Designing a nanobody against PTS permease

An arginine on a loop of the target, PTS permease, marks a site that joins basic loops to a helix bearing leucines and threonines. All structures and binding outcomes here are computed predictions, not laboratory measurements.

Target sequence: MITLLRVDHRLLHGQVAFSWTQYVGADCILIANDSVPEDELRKTTIKLAKPPSVKLVIKNINDAIEAIKSGVTDKYNLFIVVESVNDAWRIACAIGEIKSINLGGIKAKEGSKNISKAINLLPTEIEQLQQLVGKGVEVEIRQVPNDRKQLFTECV

Starting nanobody: QVQLVESGGGLVQAGGSLRLSCAASGFTDGIETTAWFRRAPGKEREFVAAINRSGGNTFYTDSVKGRFTISRDHAKNTVSLQMNSLRPEDTAVYYCAALDTGSTSGSSKTYWGQGTRVTVSA

Predicted complex (target, then binder):
């Protein structure tokens, strides 16, 4: 069962890894990213951030989607982390059971608009999130579980 | 810019020990992870060991667990690799690498040293 889909430009790091994993009751973390599987230093950095007693899996986006669709992940309380809105959109479009997306951290880029303290979105990313909202997906903003939940629709 | 300089390589007999050092200079505030990689002749570079910024978490490839220890000296801005019970298979050029995550608005960037050679004779 998917417990959370989170967007974080740093993927898995420090106290955020512990607090979210514990809050959602995850026993497996899936890092879905098209470049990390081939980047040994980024993989190692993620491994160093992994909470104890939690399974960590690193896959590209298509393989992550295939694993979820096949049912091999159904036995886990699955916490999914992606680097970008586009990657979250790809997964949420393919996996109908995704009903909520957490925006945790999205760095500023040229042309982006600051939507919230740590959330900076391009026009194309806003369109992708609006499409998902139109399909009934909740899009919410929190860096840590104790923050007040803020809906993306309230900020745009 | 970050610059990494490795030292401590050399020739050692099987069963012996060496200590490698990686000195970091420049703008190091964004470095999240420092790691050792190695490249044996004719082979691809492989991961050896890593340490986080605080020094509290470490990770090792299976073939070196129990023999190699990575550590950090914050005062000297260095990361060391203590290599014990060395085997001929450990013969390689050892590279220091550092990941700067660009925590607020930059892109992630990996810095590499030029390497230090370790030769383990039978």
């Amino acid at each position: 069962m998917i417990t959370l889909l989170r967007v974080d430009h740093r993927l898995l790091h420090g106290q955020v890894a512990f607090s979210w994993t514990q809050y959602v009751g995850a026993d497996c973390i899936l890092i879905a990213n098209d470049s990390v599987p081939e980047d040994e230093l980024r993989k190692t950095t993620i491994k160093l951030a992994k909470p104890p007693s939690v399974k960590l899996v690193i896959k590209n986006i298509n393989d992550a989607i295939e694993a979820i669709k096949s049912g091999v992940t159904d036995k886990y309380n699955l916490f999914i982390v992606v680097e970008s809105v586009n990657d979250a959109w790809r997964i949420a479009c393919a996996i109908g059971e995704i009903k909520s997306i957490n925006l945790g951290g999205i760095k500023a880029k040229e042309g982006s608009k600051n939507i919230s303290k740590a959330i900076n979105l391009l026009p194309t990313e806003i369109e992708q999130l609006q499409q998902l909202v139109g399909k009934g997906v909740e899009v919410e903003i929190r860096q840590v579980p104790n923050d007040r939940k803020q809906l993306f629709t309230e900020c745009v | 810019q970050v610059q990494l300089v490795e030292s401590g390589g050399g020739l050692v007999q099987a069963g012996g020990s060496l200590r490698l050092s990686c000195a970091a200079s420049g703008f190091t505030d964004g470095i999240e992870t420092t790691a050792w990689f190695r490249r044996a002749p004719g082979k691809e570079r492989e991961f050896v060991a890593a340490i986080n910024r605080s020094g509290g978490n470490t990770f090792y490839t299976d073939s070196v667990k129990g023999r190699f220890t990575i550590s950090r000296d914050h005062a000297k801005n260095t990361v060391s690799l203590q290599m014990n019970s060395l085997r001929p298979e450990d013969t390689a050029v050892y590279y220091c690498a550092a990941l700067d995550t660009g925590s607020t608005s930059g892109s992630s960037k990996t810095y590499w040293g030029q390497g230090t050679r370790v030769t383990v004779s039978a």

Numbering is sequential along each chain, and residues belong to the binder unless assigned to the target. Initially, Thr33 in CDR1, Asn57 and Phe59 in CDR2, Leu99 and Thr110 in CDR3, and framework Phe37 and Phe47 meet the target helix from Glu40 to Leu48. Glu32 forms a salt bridge with target Arg10. Each step mutates the incumbent, the best design so far, and only improvements carry forward.

1. A98L enlarges a CDR3 alanine that grazes target Leu41. If it is applied, predicted binding drops sharply. No reliable pose emerges, perhaps because leucine has no room beside the helix.

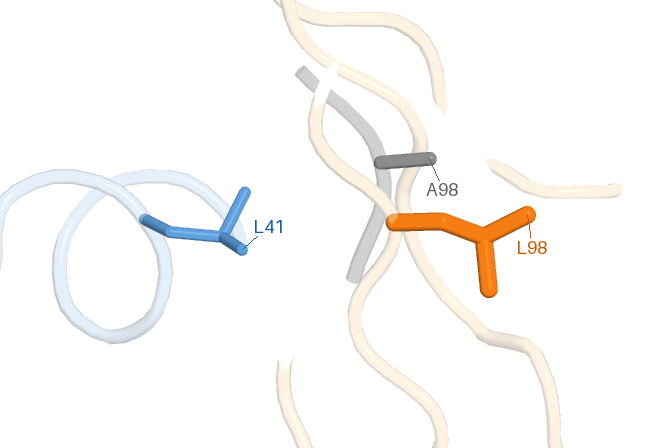
A98L beside target Leu41, with the old side chain gray, the new one orange and the target blue. Here and below, any dashes link polar atoms that lie close in one sampled model; the text follows the consensus of the predictions, so the two can differ.

2. N57K, T101L and T104R come together. Asn57 hydrogen-bonds to the backbone of target Leu48, while Thr101 and Thr104 brush target Arg10 and Lys107, respectively. Against the target, this form is predicted to perform better than the incumbent, and replaces it. Lys57 lies against target Leu48 and bonds to the backbone of target Lys50, Leu101 packs against target Arg10, and Arg104 just reaches target Lys117. The added packing may outweigh Phe37's lost contact with target Leu41, but no single mutation can be credited.

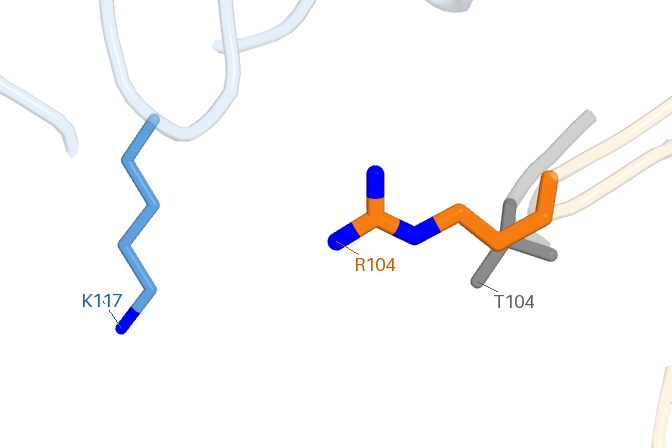
T104R with target Lys117.

3. L99V, S103Q and G106D alter CDR3. Leu99 rests on target Leu41, Arg42 and Thr45, Ser103 skims target His9 and Arg10, and the Gly106 backbone bonds to target Lys107. Predicted affinity after these mutations: greatly reduced. The pose shifts, Val99 keeps only target Leu41, Gln103 has no stable partner, and Asp106 merely grazes target Lys107. Glu32, Thr33 and Phe59 also lose helix contacts, suggesting that the whole grip loosens.

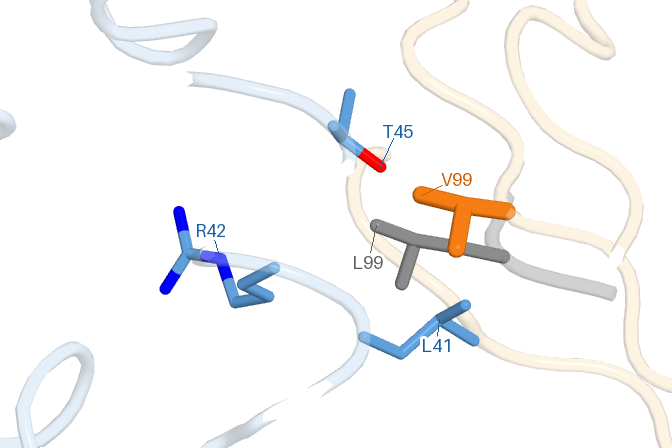
L99V with target Leu41, Arg42 and Thr45.

4. I51M, L101D and S108Y replace residues that respectively brush target Leu48, pack against target Arg10 and graze target Arg42. In this variant, the binder's modelled hold is weaker. Met51 stays marginal and Tyr108 leans on target Arg10, but Asp101 hardly reaches that arginine and Leu99 loses target Arg42. A complementary charge may be a poor substitute for leucine's packing.

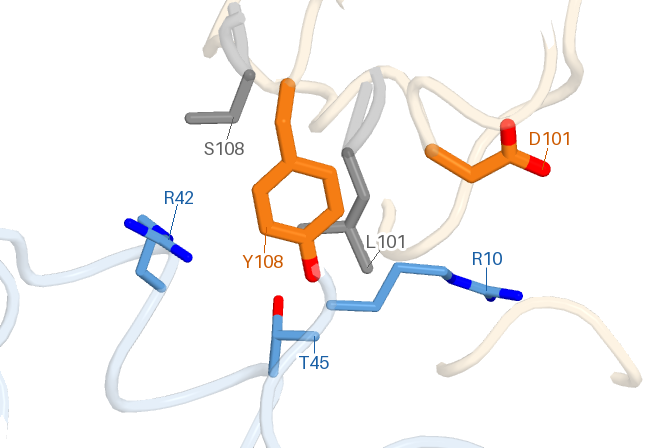
S108Y and L101D with target Arg10, Arg42 and Thr45.

5. S108A removes a hydroxyl from a CDR3 residue lightly touching target Arg42. With it in place, the target is predicted to be engaged about as well as by the incumbent. Alanine keeps the faint contact, so the hydroxyl seems dispensable. Ser108 stays.

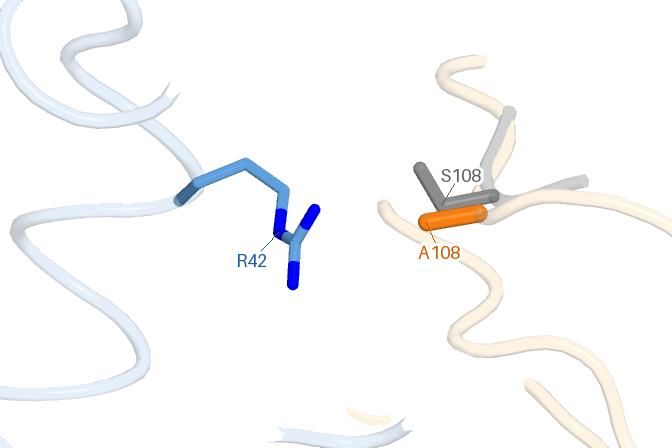
S108A with target Arg42.

6. E32N changes a CDR1 glutamate that now rests against target Thr45. When it is introduced, computed binding declines steeply. Asn32 finds no lasting contact and Leu99 loses target Arg42, so glutamate's reach or charge may help seat the binder.

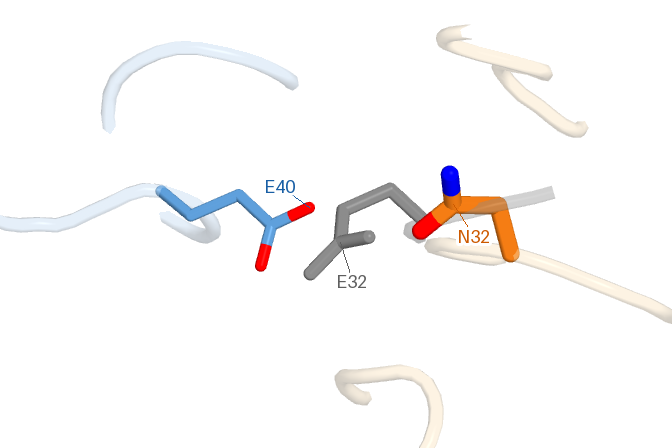
E32N with target Glu40, the old binder overlaid on the new pose.

7. T33A, L99S and T110V change residues that all pack against target Leu41. Thr33 also hydrogen-bonds to target Thr45, and Leu99 covers target Arg42 and Thr45. If these are applied, binding is expected to fall sharply. The binder cannot be confidently placed, plausibly because it sheds both nonpolar surface and a hydrogen bond at the helix.

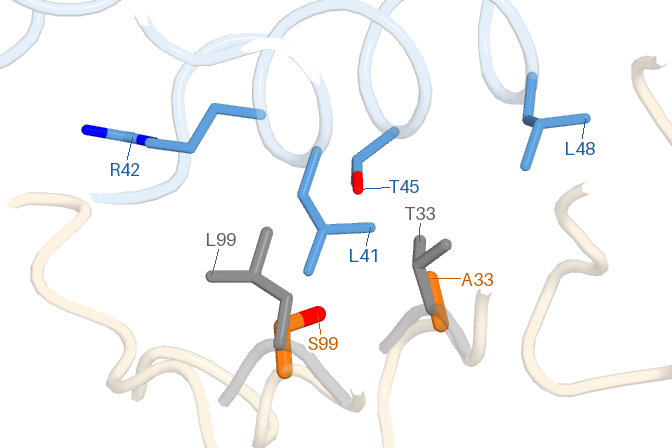
L99S and T33A overlaid on the earlier pose, with target Leu41, Arg42, Thr45 and Leu48.

8. I51L reshapes a CDR2 side chain at the fringe of target Leu48. This form performs on a par with the incumbent in the prediction and is not kept. Leu51 remains peripheral, which probably explains the tolerance, although Phe37 regains target Leu41.

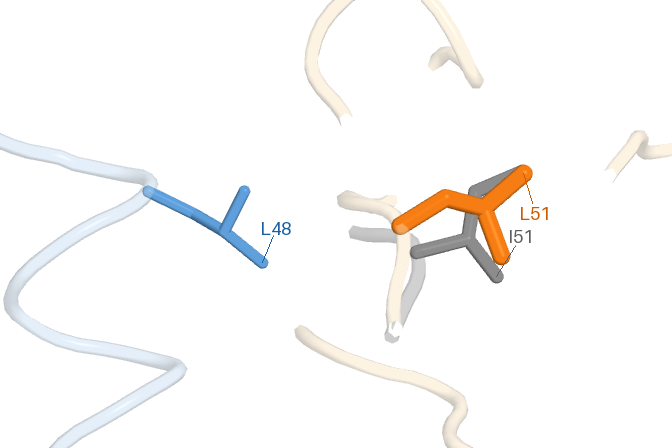
I51L with target Leu48.

9. L99K replaces the leucine lying across target Leu41, Arg42 and Thr45. Predicted affinity afterward: greatly reduced. No dependable pose remains. Lysine probably buries a positive charge beside target Arg42, where leucine offers a fitted nonpolar surface.

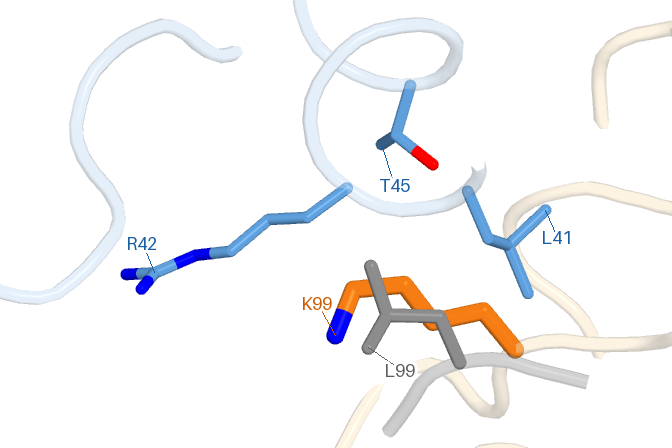
L99K with target Leu41, Arg42 and Thr45.

10. N52S, G102D and S103G span CDR2 and CDR3. Asn52 packs against target Leu48, Gly102 brushes target Lys107, and Ser103 skims target His9 and Arg10. In this variant, the predicted hold is weaker. Asp102 gains packing and a salt bridge with target Arg10, but Ser52 scarcely reaches target Leu48 and Gly103 has no regular partner. Lost packing or altered loop flexibility may outweigh the bridge.

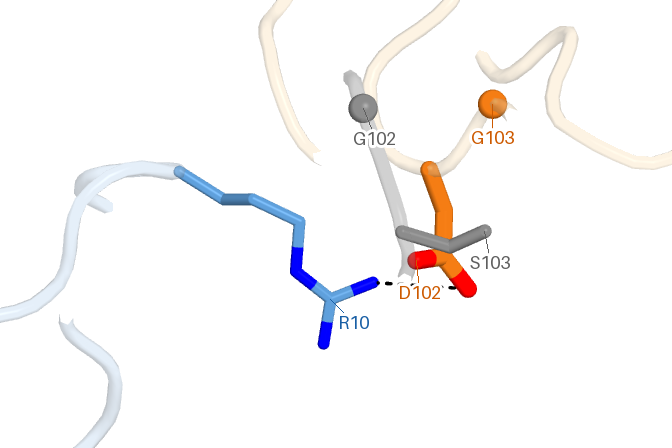
G102D and S103G with target Arg10, the old binder overlaid on the new pose.

11. E32S, A98F and L99M all face the helix, where Glu32 meets target Thr45, Ala98 grazes target Leu41, and Leu99 covers both plus target Arg42. With these in place, modelled engagement is far worse than the incumbent's. No trustworthy pose results. Each position has proved sensitive alone, so any of these mutations could contribute.

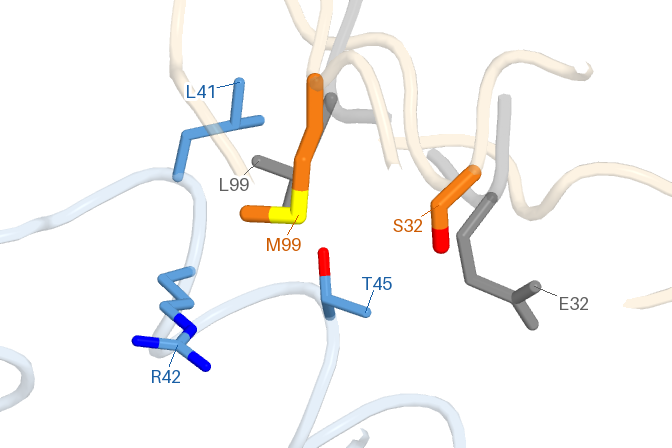
L99M and E32S with target Leu41, Arg42 and Thr45.

12. T110F substitutes an aromatic ring for the threonine against target Leu41. When it enters the incumbent, predicted binding declines severely. The complex has no reliable arrangement, suggesting that the ring is too large for this spot.

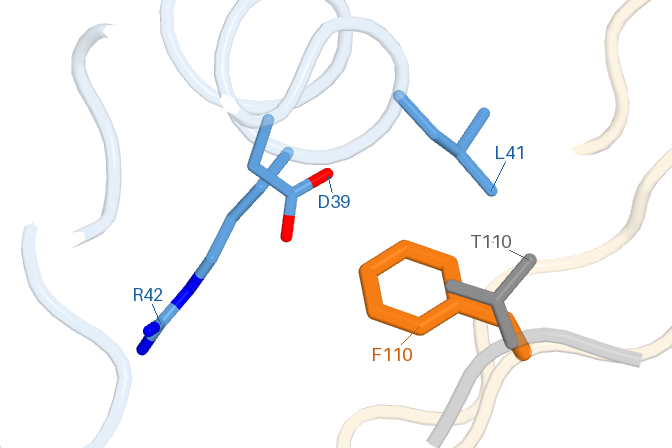
T110F with target Asp39, Leu41 and Arg42.

13. S105T adds a methyl group to a CDR3 serine with no consistent target contact. If it is applied, predicted binding goes up, making this the incumbent. Thr105 forms a backbone-to-backbone hydrogen bond with target Ala108, the Gly102 backbone bonds to target Arg10, and Phe37 regains target Leu41. Threonine's branching may steady a loop shape that presents the backbone well.

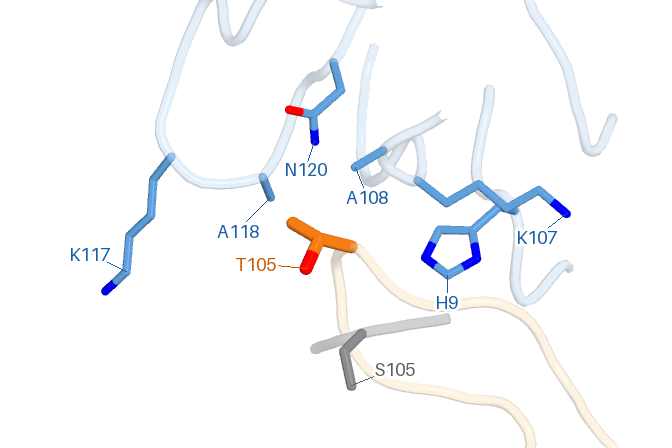
S105T with target His9, Lys107, Ala108, Lys117 and Ala118, the old binder overlaid on the new pose.

14. G56D adds charge at a CDR2 glycine that has no stable target partner. This form is predicted to perform about level with the incumbent, and Gly56 stays. Asp56 also lacks a partner. Leu101 gains target Arg42 while Gly102 loses its bond to target Arg10, changes that may cancel.

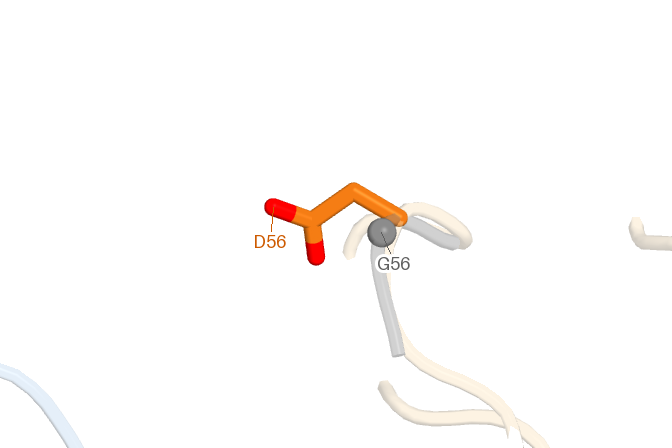
G56D, with no target residue close enough to draw.

15. T105W replaces the threonine whose backbone pairs with target Ala108. Computed affinity after this mutation: greatly reduced. No convincing pose is found, possibly because the bulky indole cannot fit against the target's loops.

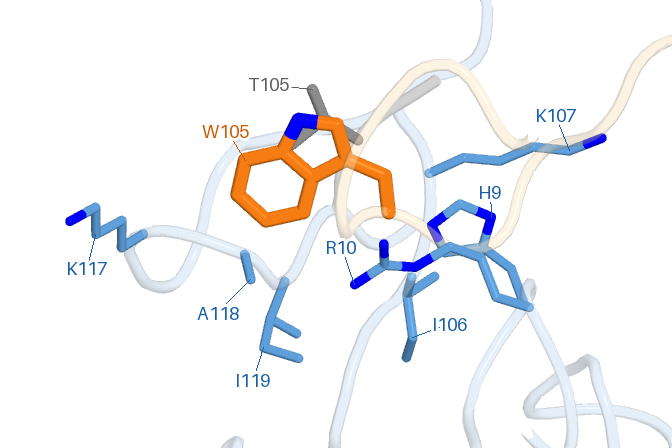
T105W overlaid on the earlier pose, with target His9, Arg10, Lys107, Lys117 and Ala118.

16. G102L gives a side chain to the glycine whose backbone bonds to target Arg10. In this variant, the expected hold is weaker. The backbone bonds to target Lys107 instead and the binder shifts, with Asn52, Phe59 and Ser103 losing contacts to target Leu48, Lys47 and His9, respectively. The loop probably relies on glycine's small size or flexibility.

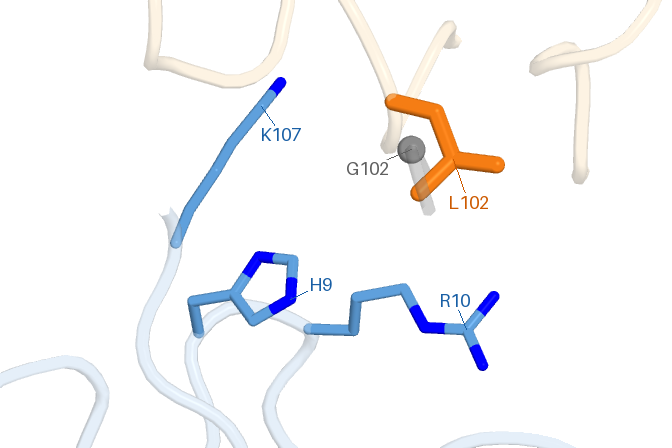
G102L with target His9, Arg10 and Lys107.

17. T58R, G102Q and R104Q come together. Thr58 brushes target Leu48, Gly102 bonds to target Arg10, and Arg104 now packs against target Ala118 while its backbone bonds to target His9. With these in place, predicted engagement is worse than the incumbent's. The Gln102 backbone switches to target Lys107, Gln104 has no lasting contact, and Ser103 and Ser107 lose hydrogen bonds. This rearrangement seems to cost more than is gained from Glu32 bridging to target Arg10 and Leu101 meeting target Arg42.

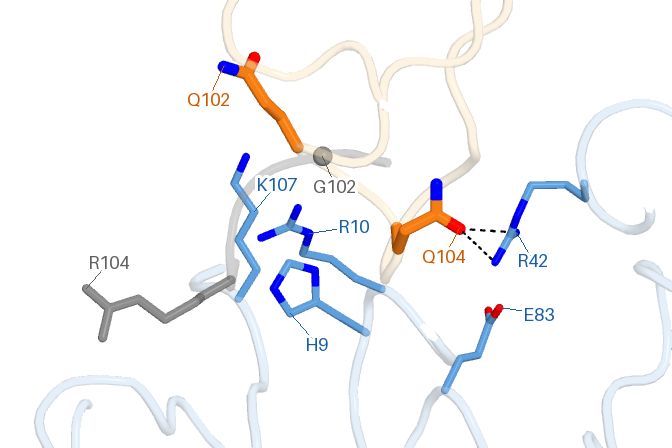
R104Q and G102Q with target His9, Arg10, Arg42 and Lys107, the old binder overlaid on the new pose.

18. G106R replaces a glycine whose backbone now bonds to target His9. When it is introduced, predicted binding improves, and it is kept. Arg106 only grazes target Lys107, so its contacts do not explain the gain.

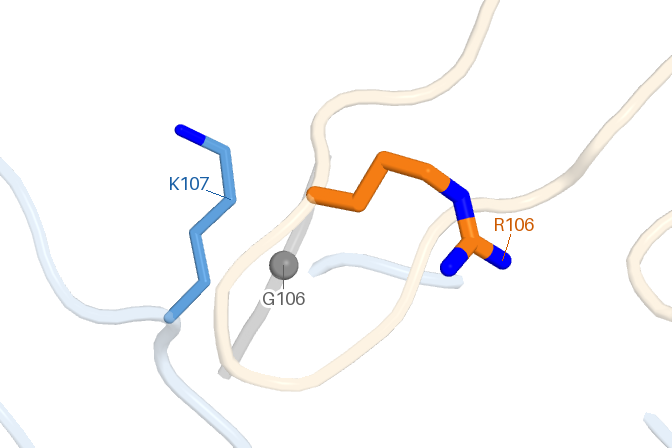
G106R with target Lys107.

The best design carries N57K, T101L, T104R, S105T and G106R. It is predicted to bind far better than the start, with a confidently modelled interface.

Final sequence: QVQLVESGGGLVQAGGSLRLSCAASGFTDGIETTAWFRRAPGKEREFVAAINRSGGKTFYTDSVKGRFTISRDHAKNTVSLQMNSLRPEDTAVYYCAALDLGSRTRSSKTYWGQGTRVTVSA

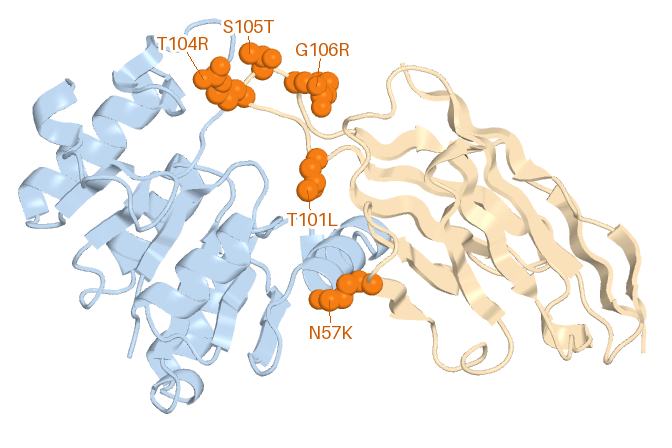
The final complex, with the target pale blue, the binder pale orange and side chains that differ from the start as orange spheres.

The predictions favor a closely fitted surface over the target helix. Leu99 supplies nonpolar packing across target Leu41, Arg42 and Thr45, while compact Thr33 and Thr110 meet target Leu41 and Thr33 hydrogen-bonds to target Thr45. Phe37, Phe47 and Phe59 add aromatic packing, though none is varied, and Asn52 and Lys57 cover target Leu48. Glutamate is preferred to asparagine at binder position 32.

Against the target's basic loops, the predictions favor a CDR3 with Leu101 on target Arg10, glycine at 102, threonine at 105 and arginine at 106, with hydrogen bonds from Ser103, Arg104 and Ser107. They disfavor replacing Leu99 or Gly102, and adding bulky side chains at binder positions 98, 105 or 110. Simple charge matching appears a poor guide: every variant that adds aspartate to CDR3 fares worse, although always alongside other mutations.